The target is TusC, a subunit of a sulfurtransferase complex from Gammaproteobacteria: MRKKILLVSRHAPYGSSLAREAIDAALAAAIYDQDLSILFMDDGIFQLLKNQNAQEIQQKDIGSVLSALTYYDIEKIYLHKESLAQRQIALNELIIEDLYELNNTEVASLLNQQDQILSF

The starting design is a 64-residue minibinder: GPKVNLTNADEKLEKEARDFFEELMSYIDDFEEIAERFLEKFGEDKFDEIAVANGNIFVFFKDN

Co-folded model of the target and the binder:
């Protein structure tokens, strides 16, 4: 039986490429053919922002998150609604359109359904 | 290791909550008890949710 594994990405990339922890975790989960989901919350939502100055902050790293999600066929992509509201970011500012917005109660429910949680 | 995850806390509240969590972990290993202690310390009306799952505690403070 496949395990339900949730990656929780909570931290911004401090002026550099996107955090490698999410990519490394996705690779590990894909090797074992697990039921993988990813939740972006808190400052982690900044990893998903469209960036008009990509050459200065390494465009390839932003594309790496999108490429990794696509390559590993990760379809369960969640976004914490209150994290967006608190940071005044609209959905159309994000590089991913096909995601599920969750409020606090829905995030708590999601967390309770997982066999393993990896928070970065 | 166990992790505390705080949402919608300003810098002062975040530090206070993390320090409190570290104190509790020195003598409590039951995350449901830790959640109860958070409710007692900060007041139940400060929270939207507290979730305990798989070695993590997630604390969602109410928006002001």
């Amino acid at each position: 039986m496949r395990k339900k594994i949730l990656l929780v990405s909570r931290h911004a990339p401090y002026g550099s490429s996107l955090a490698r922890e999410a990519i490394d975790a996705a690779l590990a989960a894909a090797i074992y053919d697990q039921d993988l989901s990813i939740l972006f919350m808190d400052d982690g939502i900044f990893q998903l922002l469209k960036n008009q100055n990509a050459q200065e902050i390494q465009q390839k790293d932003i594309g790496s998150v999108l490429s990794a999600l696509t390559y590993y066929d990760i379809e369960k992509i969640y976004l914490h609604k209150e994290s967006l509201a608190q940071r005044q970011i609209a959905l159309n500012e994000l590089i991913i359109e096909d995601l599920y917005e969750l409020n606090n109660t829905e995030v708590a429910s999601l967390l309770n359904q997982q066999d393993q949680i990896l928070s970065f | 290791g166990p992790k505390v995850n705080l949402t919608n806390a300003d810098e002062k509240l975040e530090k206070e909550a993390r320090d409190f969590f570290e104190e509790l972990m020195s003598y409590i290993d039951d995350f449901e008890e830790i959640a109860e202690r958070f409710l007692e310390k900060f007041g139940e009306d400060k929270f939207d949710e507290i979730a305990v799952a798989n070695g993590n505690i997630f604390v969602f403070f109410k928006d002001n």

The site on TusC combines a nonpolar patch, including V8, M41, V107, A108, L111 and I117, with polar residues such as R10, D42, Q86, N104 and S119. The binder meets the patch with A51 and A53 on its second strand and F58 and F60 on its third, while its N5, T7, N8, D48, E49 and N54 supply hydrogen bonds. All structures here are modeled, so every effect on binding is a prediction rather than a measurement. Each variant is compared with the baseline, the best design up to that point.

The swap F60->Y is predicted to impair binding severely. On the binder's third strand, F60 rests against target M41, H80, N104 and V107. Tyrosine adds only a hydroxyl, which may lack room or a polar partner there, but the variant cannot be placed reliably on the target, so its new contacts are unknown.

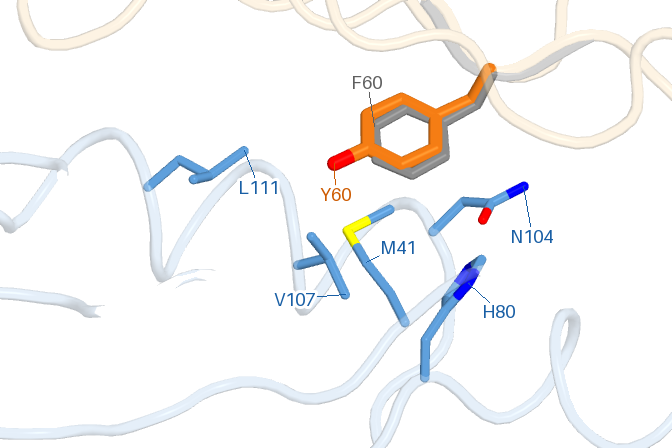
F60->Y is overlaid on the baseline pose near target M41, H80, N104 and V107, with the old side chain gray, the new one orange and target residues blue. Each close-up shows one of several predicted models, with close polar atoms joined by dashes; the discussion ignores those that don't recur across predictions.

Pairing D48->N with F60->H is predicted to make binding far worse. Binder D48, on the second strand, hydrogen-bonds to target N104. Asparagine removes its charge, while histidine puts a smaller, more polar ring at position 60. No dependable bound arrangement emerges, and this variant cannot separate the two effects.

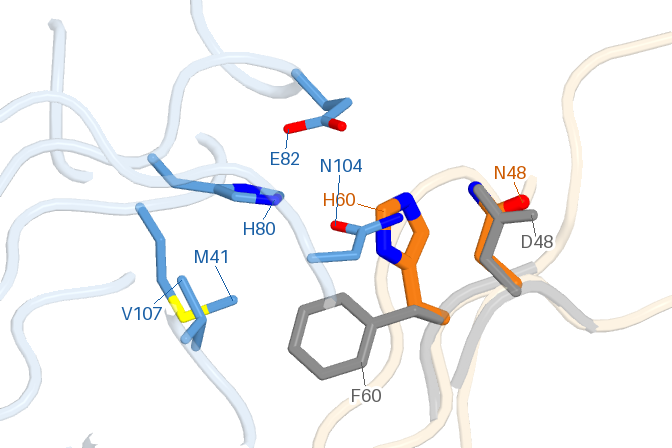
F60->H and D48->N are overlaid on the baseline pose beside target M41, H80, E82, N104 and V107.

A variant with E49->T and N54->M is expected to have reduced affinity. Binder E49 lies along target N104, T105 and A108 and hydrogen-bonds to T105, while the binder's loop residue N54 bonds to the backbone of target D115. Threonine has less reach and methionine lacks the amide, so either swap could cost a hydrogen bond, though the new geometry is uncertain.

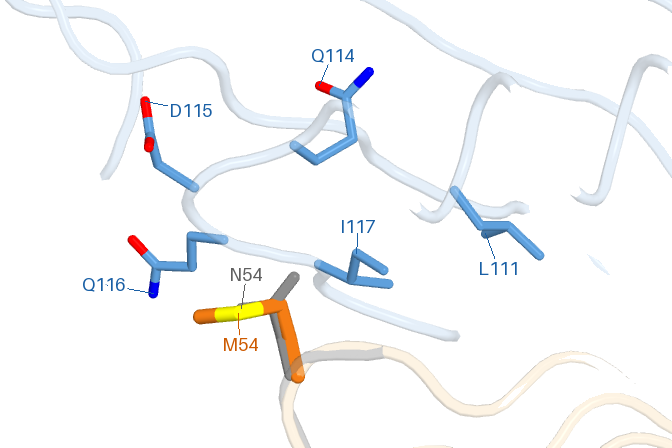
N54->M is shown with target L111, Q114, D115, Q116 and I117.

The swap E36->D is predicted to improve binding. It shortens an acidic side chain on the binder's second helix, where neither residue makes lasting contact with the target. The contacts do not explain the gain. D36 enters the baseline.

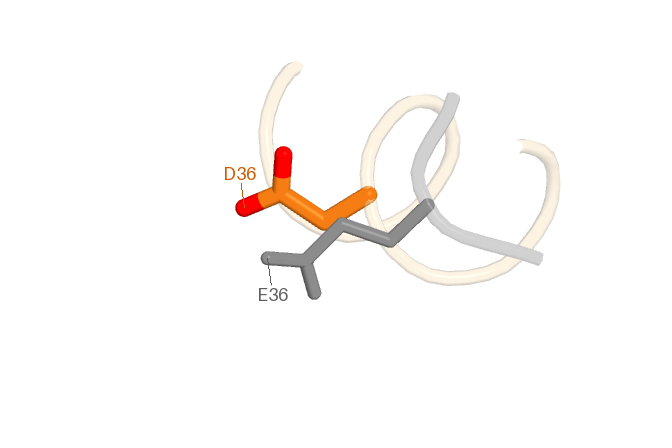
E36->D is shown with no target residue close enough to draw.

On its own, F60->H is expected to reduce affinity sharply. In this baseline, F60 touches target L111 as well as M41, H80, N104 and V107, whereas the histidine variant finds no reliable fit. Taken with the tyrosine result, this suggests that aromatic character is not enough and that the site favors a wholly nonpolar ring.

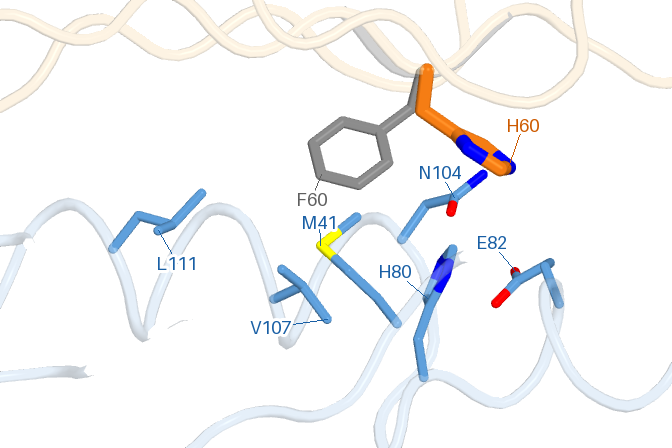
F60->H is overlaid on the baseline pose among target M41, H80, N104, V107 and L111.

With N5->D and D48->H, the design is predicted to bind far worse. On the binder's first strand, N5 hydrogen-bonds to target R10 and S119. Aspartate might suit the arginine, but it gives up the amide's hydrogen-bond donor, and histidine at 48 may disturb the bond to target N104. The complex is too uncertain to tell which matters.

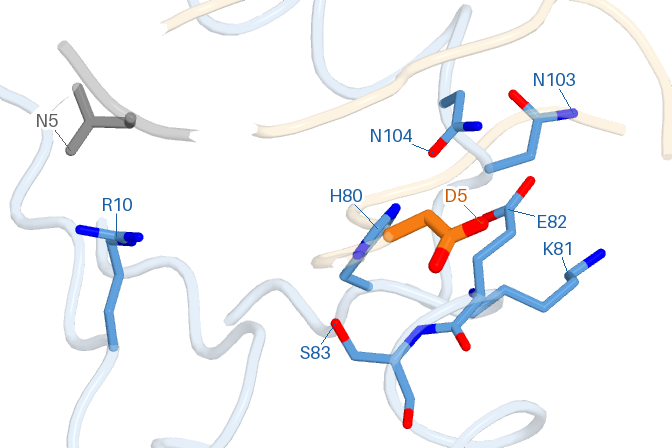
N5->D is overlaid on the baseline pose in a view that includes target R10, H80, E82 and N104.

Combining E49->V with F60->N is predicted to impair binding greatly. A valine side chain cannot reproduce the hydrogen bond from binder E49 to target T105, and asparagine offers little of the nonpolar surface that F60 presents to target M41, V107 and L111. Either loss could contribute, and the variant's placement is unresolved.

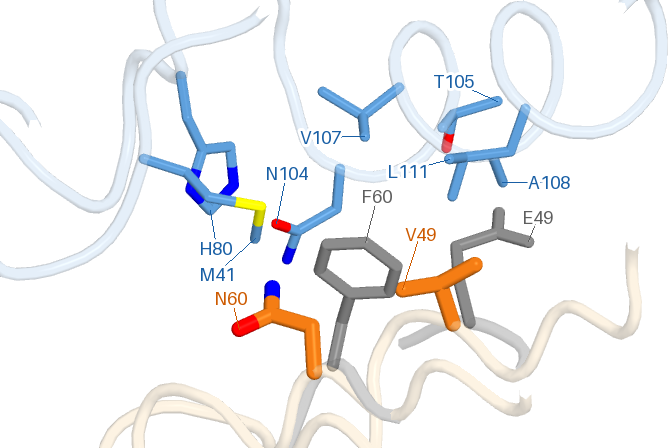
F60->N and E49->V are overlaid on the baseline pose near target M41, H80, T105, V107, A108 and L111.

The swap K3->S is expected to reduce affinity. In the baseline, K3 on the binder's first strand lies against target S119 and hydrogen-bonds to its backbone. Serine, probably too short, keeps no steady contact. Elsewhere, binder T7 loses its packing against target M41, and binder F58 trades target I117 for M41.

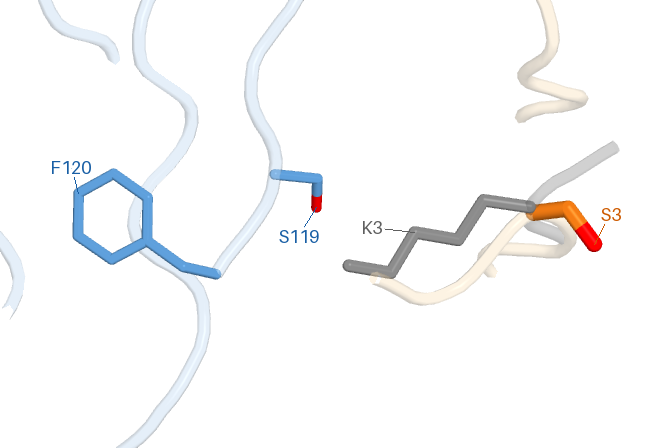
K3->S is shown beside target S119 and F120.

The N8->T variant is predicted to bind much worse. From a binder loop, N8 both touches and hydrogen-bonds to target Q86. Threonine is also polar, but it is shorter and branches next to the backbone, which may spoil the reach or the loop's shape. There is no trustworthy pose to confirm either idea.

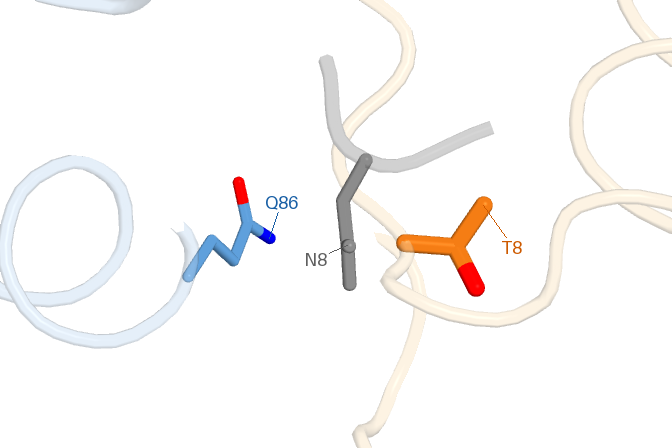
N8->T is shown beside target Q86.

The swap L6->V is predicted to impair binding heavily. Binder L6, on the first strand, only grazes target R10 and D42, so its direct contacts do not explain so large an effect. Leucine may help support the binder's own structure, but the valine variant has no settled position on the target from which to judge.

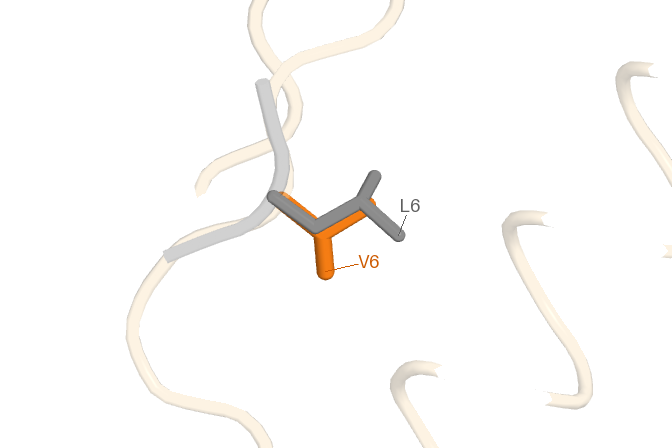
L6->V is shown with no target residue near enough to include.

Together, N8->H and E49->D are expected to reduce affinity greatly. Histidine brings a bulkier ring to the contact with target Q86, and aspartate keeps the charge at binder position 49 but shortens the reach toward target T105 and A108. Poor geometric fit is plausible at both places, although the new contacts cannot be assigned.

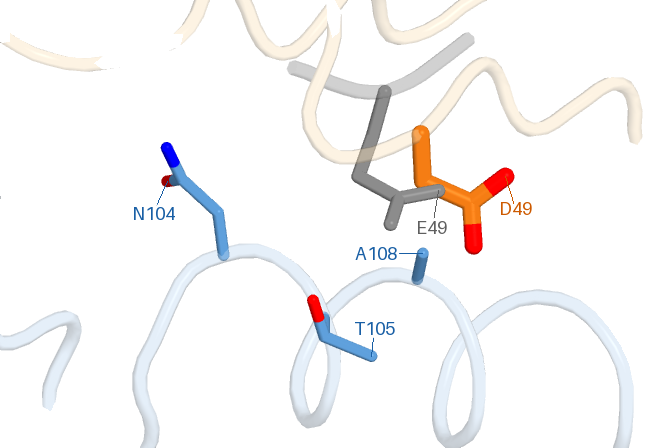
E49->D is shown with target N104, T105 and A108.

A variant with F47->V and N54->K is predicted to bind better. Binder loop position 47 makes no steady target contact before or after. In the baseline, N54 bonds to the backbone of target Q114 and touches Q116 and I117; lysine instead lies against target Q114, D115 and I117, where its positive charge may complement D115. Meanwhile, binder F60 loses touch with target M41, and binder D48 comes near the like-charged target E82. Neither swap is isolated, and both are carried forward.

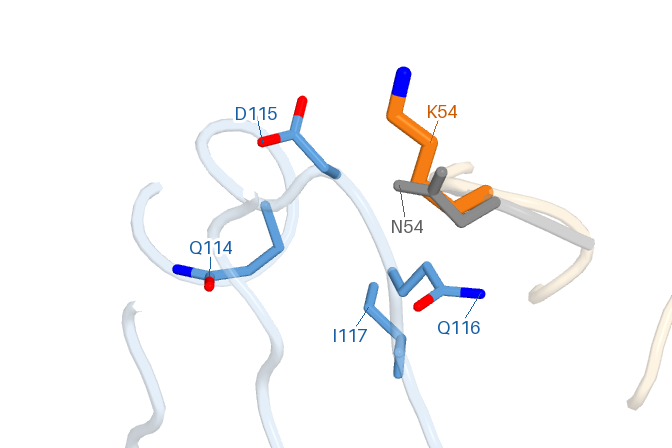
N54->K is shown with target Q114, D115, Q116 and I117.

The pair T7->Y and N8->T is predicted to impair binding severely. On the binder's first strand, T7 touches target M41 and hydrogen-bonds to target D42, while binder N8 now simply rests against target Q86. Tyrosine may be too large here, but the variant cannot be positioned with confidence, and N8->T is already very unfavorable alone.

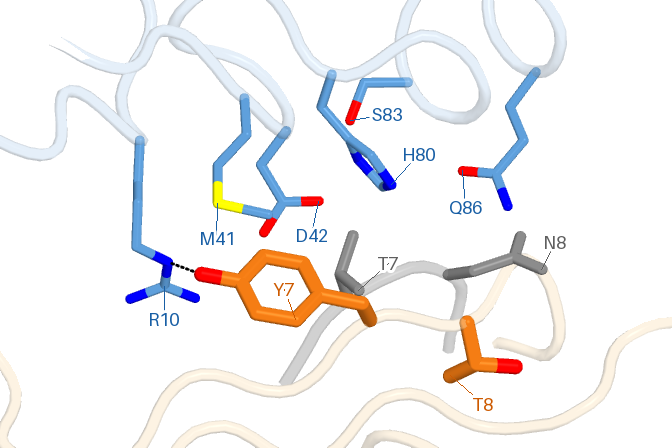
T7->Y and N8->T are shown near target R10, M41, D42 and Q86.

By itself, T7->M is expected to reduce affinity steeply. Methionine might seem a good neighbor for target M41, yet it adds length and removes the hydroxyl that can bond to target D42. With no reliable complex to inspect, a preference for a small polar side chain remains an inference.

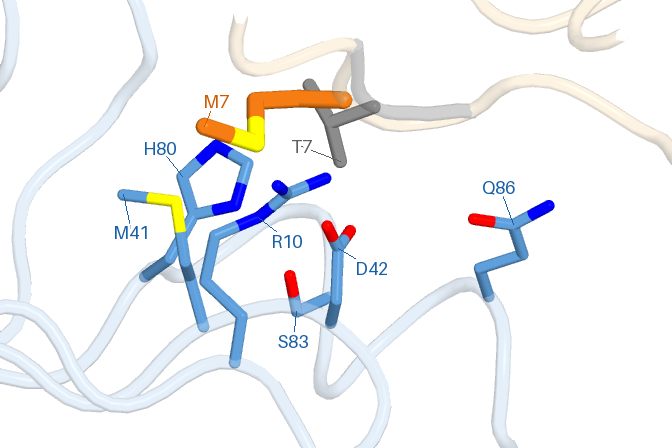
T7->M is shown among target R10, M41, D42, H80, S83 and Q86.

With D48->L and A53->L, the design is predicted to bind far worse. Leucine at 48 removes a like charge near target E82, but its side chain cannot hydrogen-bond to target N104. Binder A53 already touches target L111, so a larger residue may crowd it. The binding mode is unclear, and neither swap can be singled out.

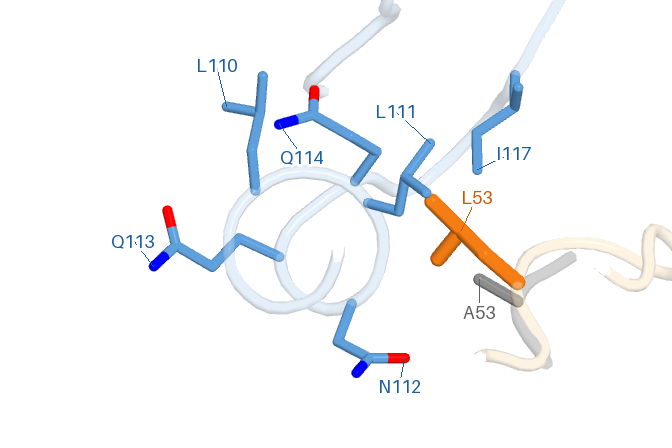
A53->L is overlaid on the baseline pose near target L111, N112, Q114 and I117.

The swap F58->V is predicted to impair binding greatly. From the binder's third strand, F58 spans target V8, L111 and I117. Valine is also nonpolar but probably too small to cover that surface, though the variant yields no dependable pose in which to check.

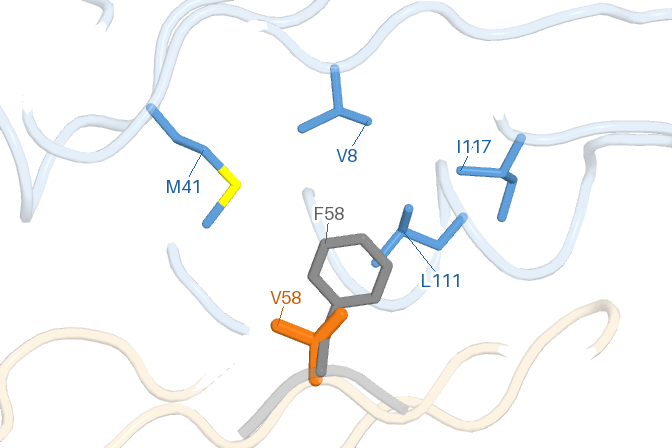
F58->V is shown with target V8, M41, L111 and I117.

Combining T7->S with D19->K is expected to enhance affinity. Serine keeps the hydrogen bond to target D42 but gives up contact with target M41, which binder F58 and F60 now both reach. Binder N5 loses its hydrogen bond to target R10. Removing threonine's methyl may let the rings settle closer, although the charge reversal at 19, on the binder's first helix, could contribute despite making no steady target contact. Both swaps are kept.

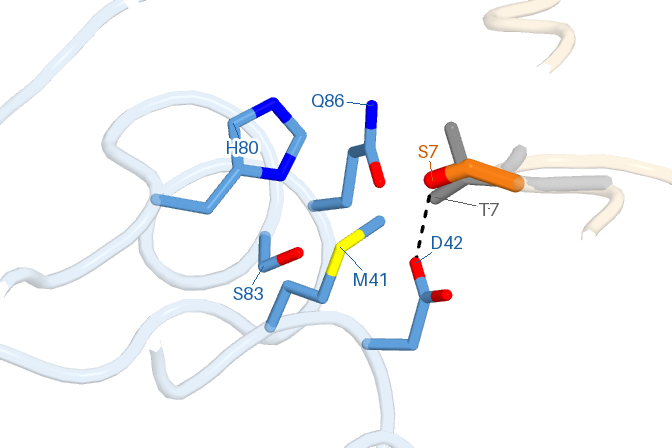
T7->S is shown near target M41, D42, H80, S83 and Q86.

The best design overall carries T7->S, D19->K, E36->D, F47->V and N54->K. Its interface is modeled with confidence, and it is predicted to bind far better than the starting design. Its sequence is: GPKVNLSNADEKLEKEARKFFEELMSYIDDFEEIADRFLEKFGEDKVDEIAVAKGNIFVFFKDN

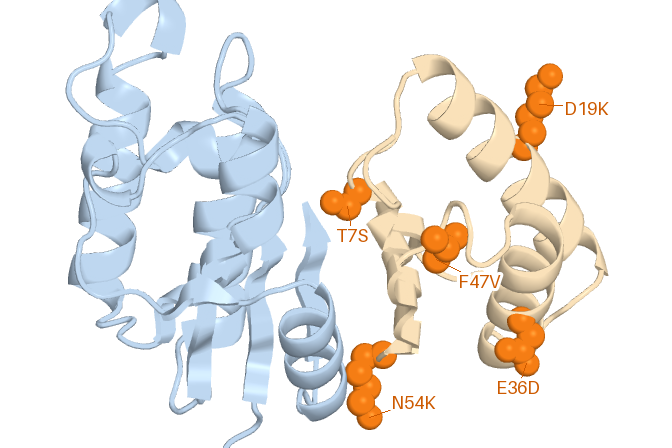
The whole final complex is shown with the target pale blue, the binder pale orange and the side chains that differ from the start as orange spheres.

Against TusC, the predictions favor two large nonpolar rings at the center of the interface: binder F58 against target V8, M41, L111 and I117, and binder F60 against target M41, H80, N104 and V107. Beside them, the binder's small A51 and A53 rest on target A108 and L111. Valine at 58 and tyrosine or histidine at 60 are each strongly disfavored.

Around that center, the predictions favor polar side chains of the right length. On the binder, these are lysine at 3 reaching target S119, a small hydroxyl-bearing residue at 7 bonding to target D42, and asparagine at 8 beside target Q86. The best design also places its N5 at target R10 and S119, its D48 and E49 at target N104, and its K54 at target D115, although these positions change only alongside others and their separate needs are less certain. Serine at 3, valine in place of leucine at 6, a bulky residue at 7 and threonine at 8 are best avoided, since even modest changes of length or branching along this edge are predicted to weaken binding.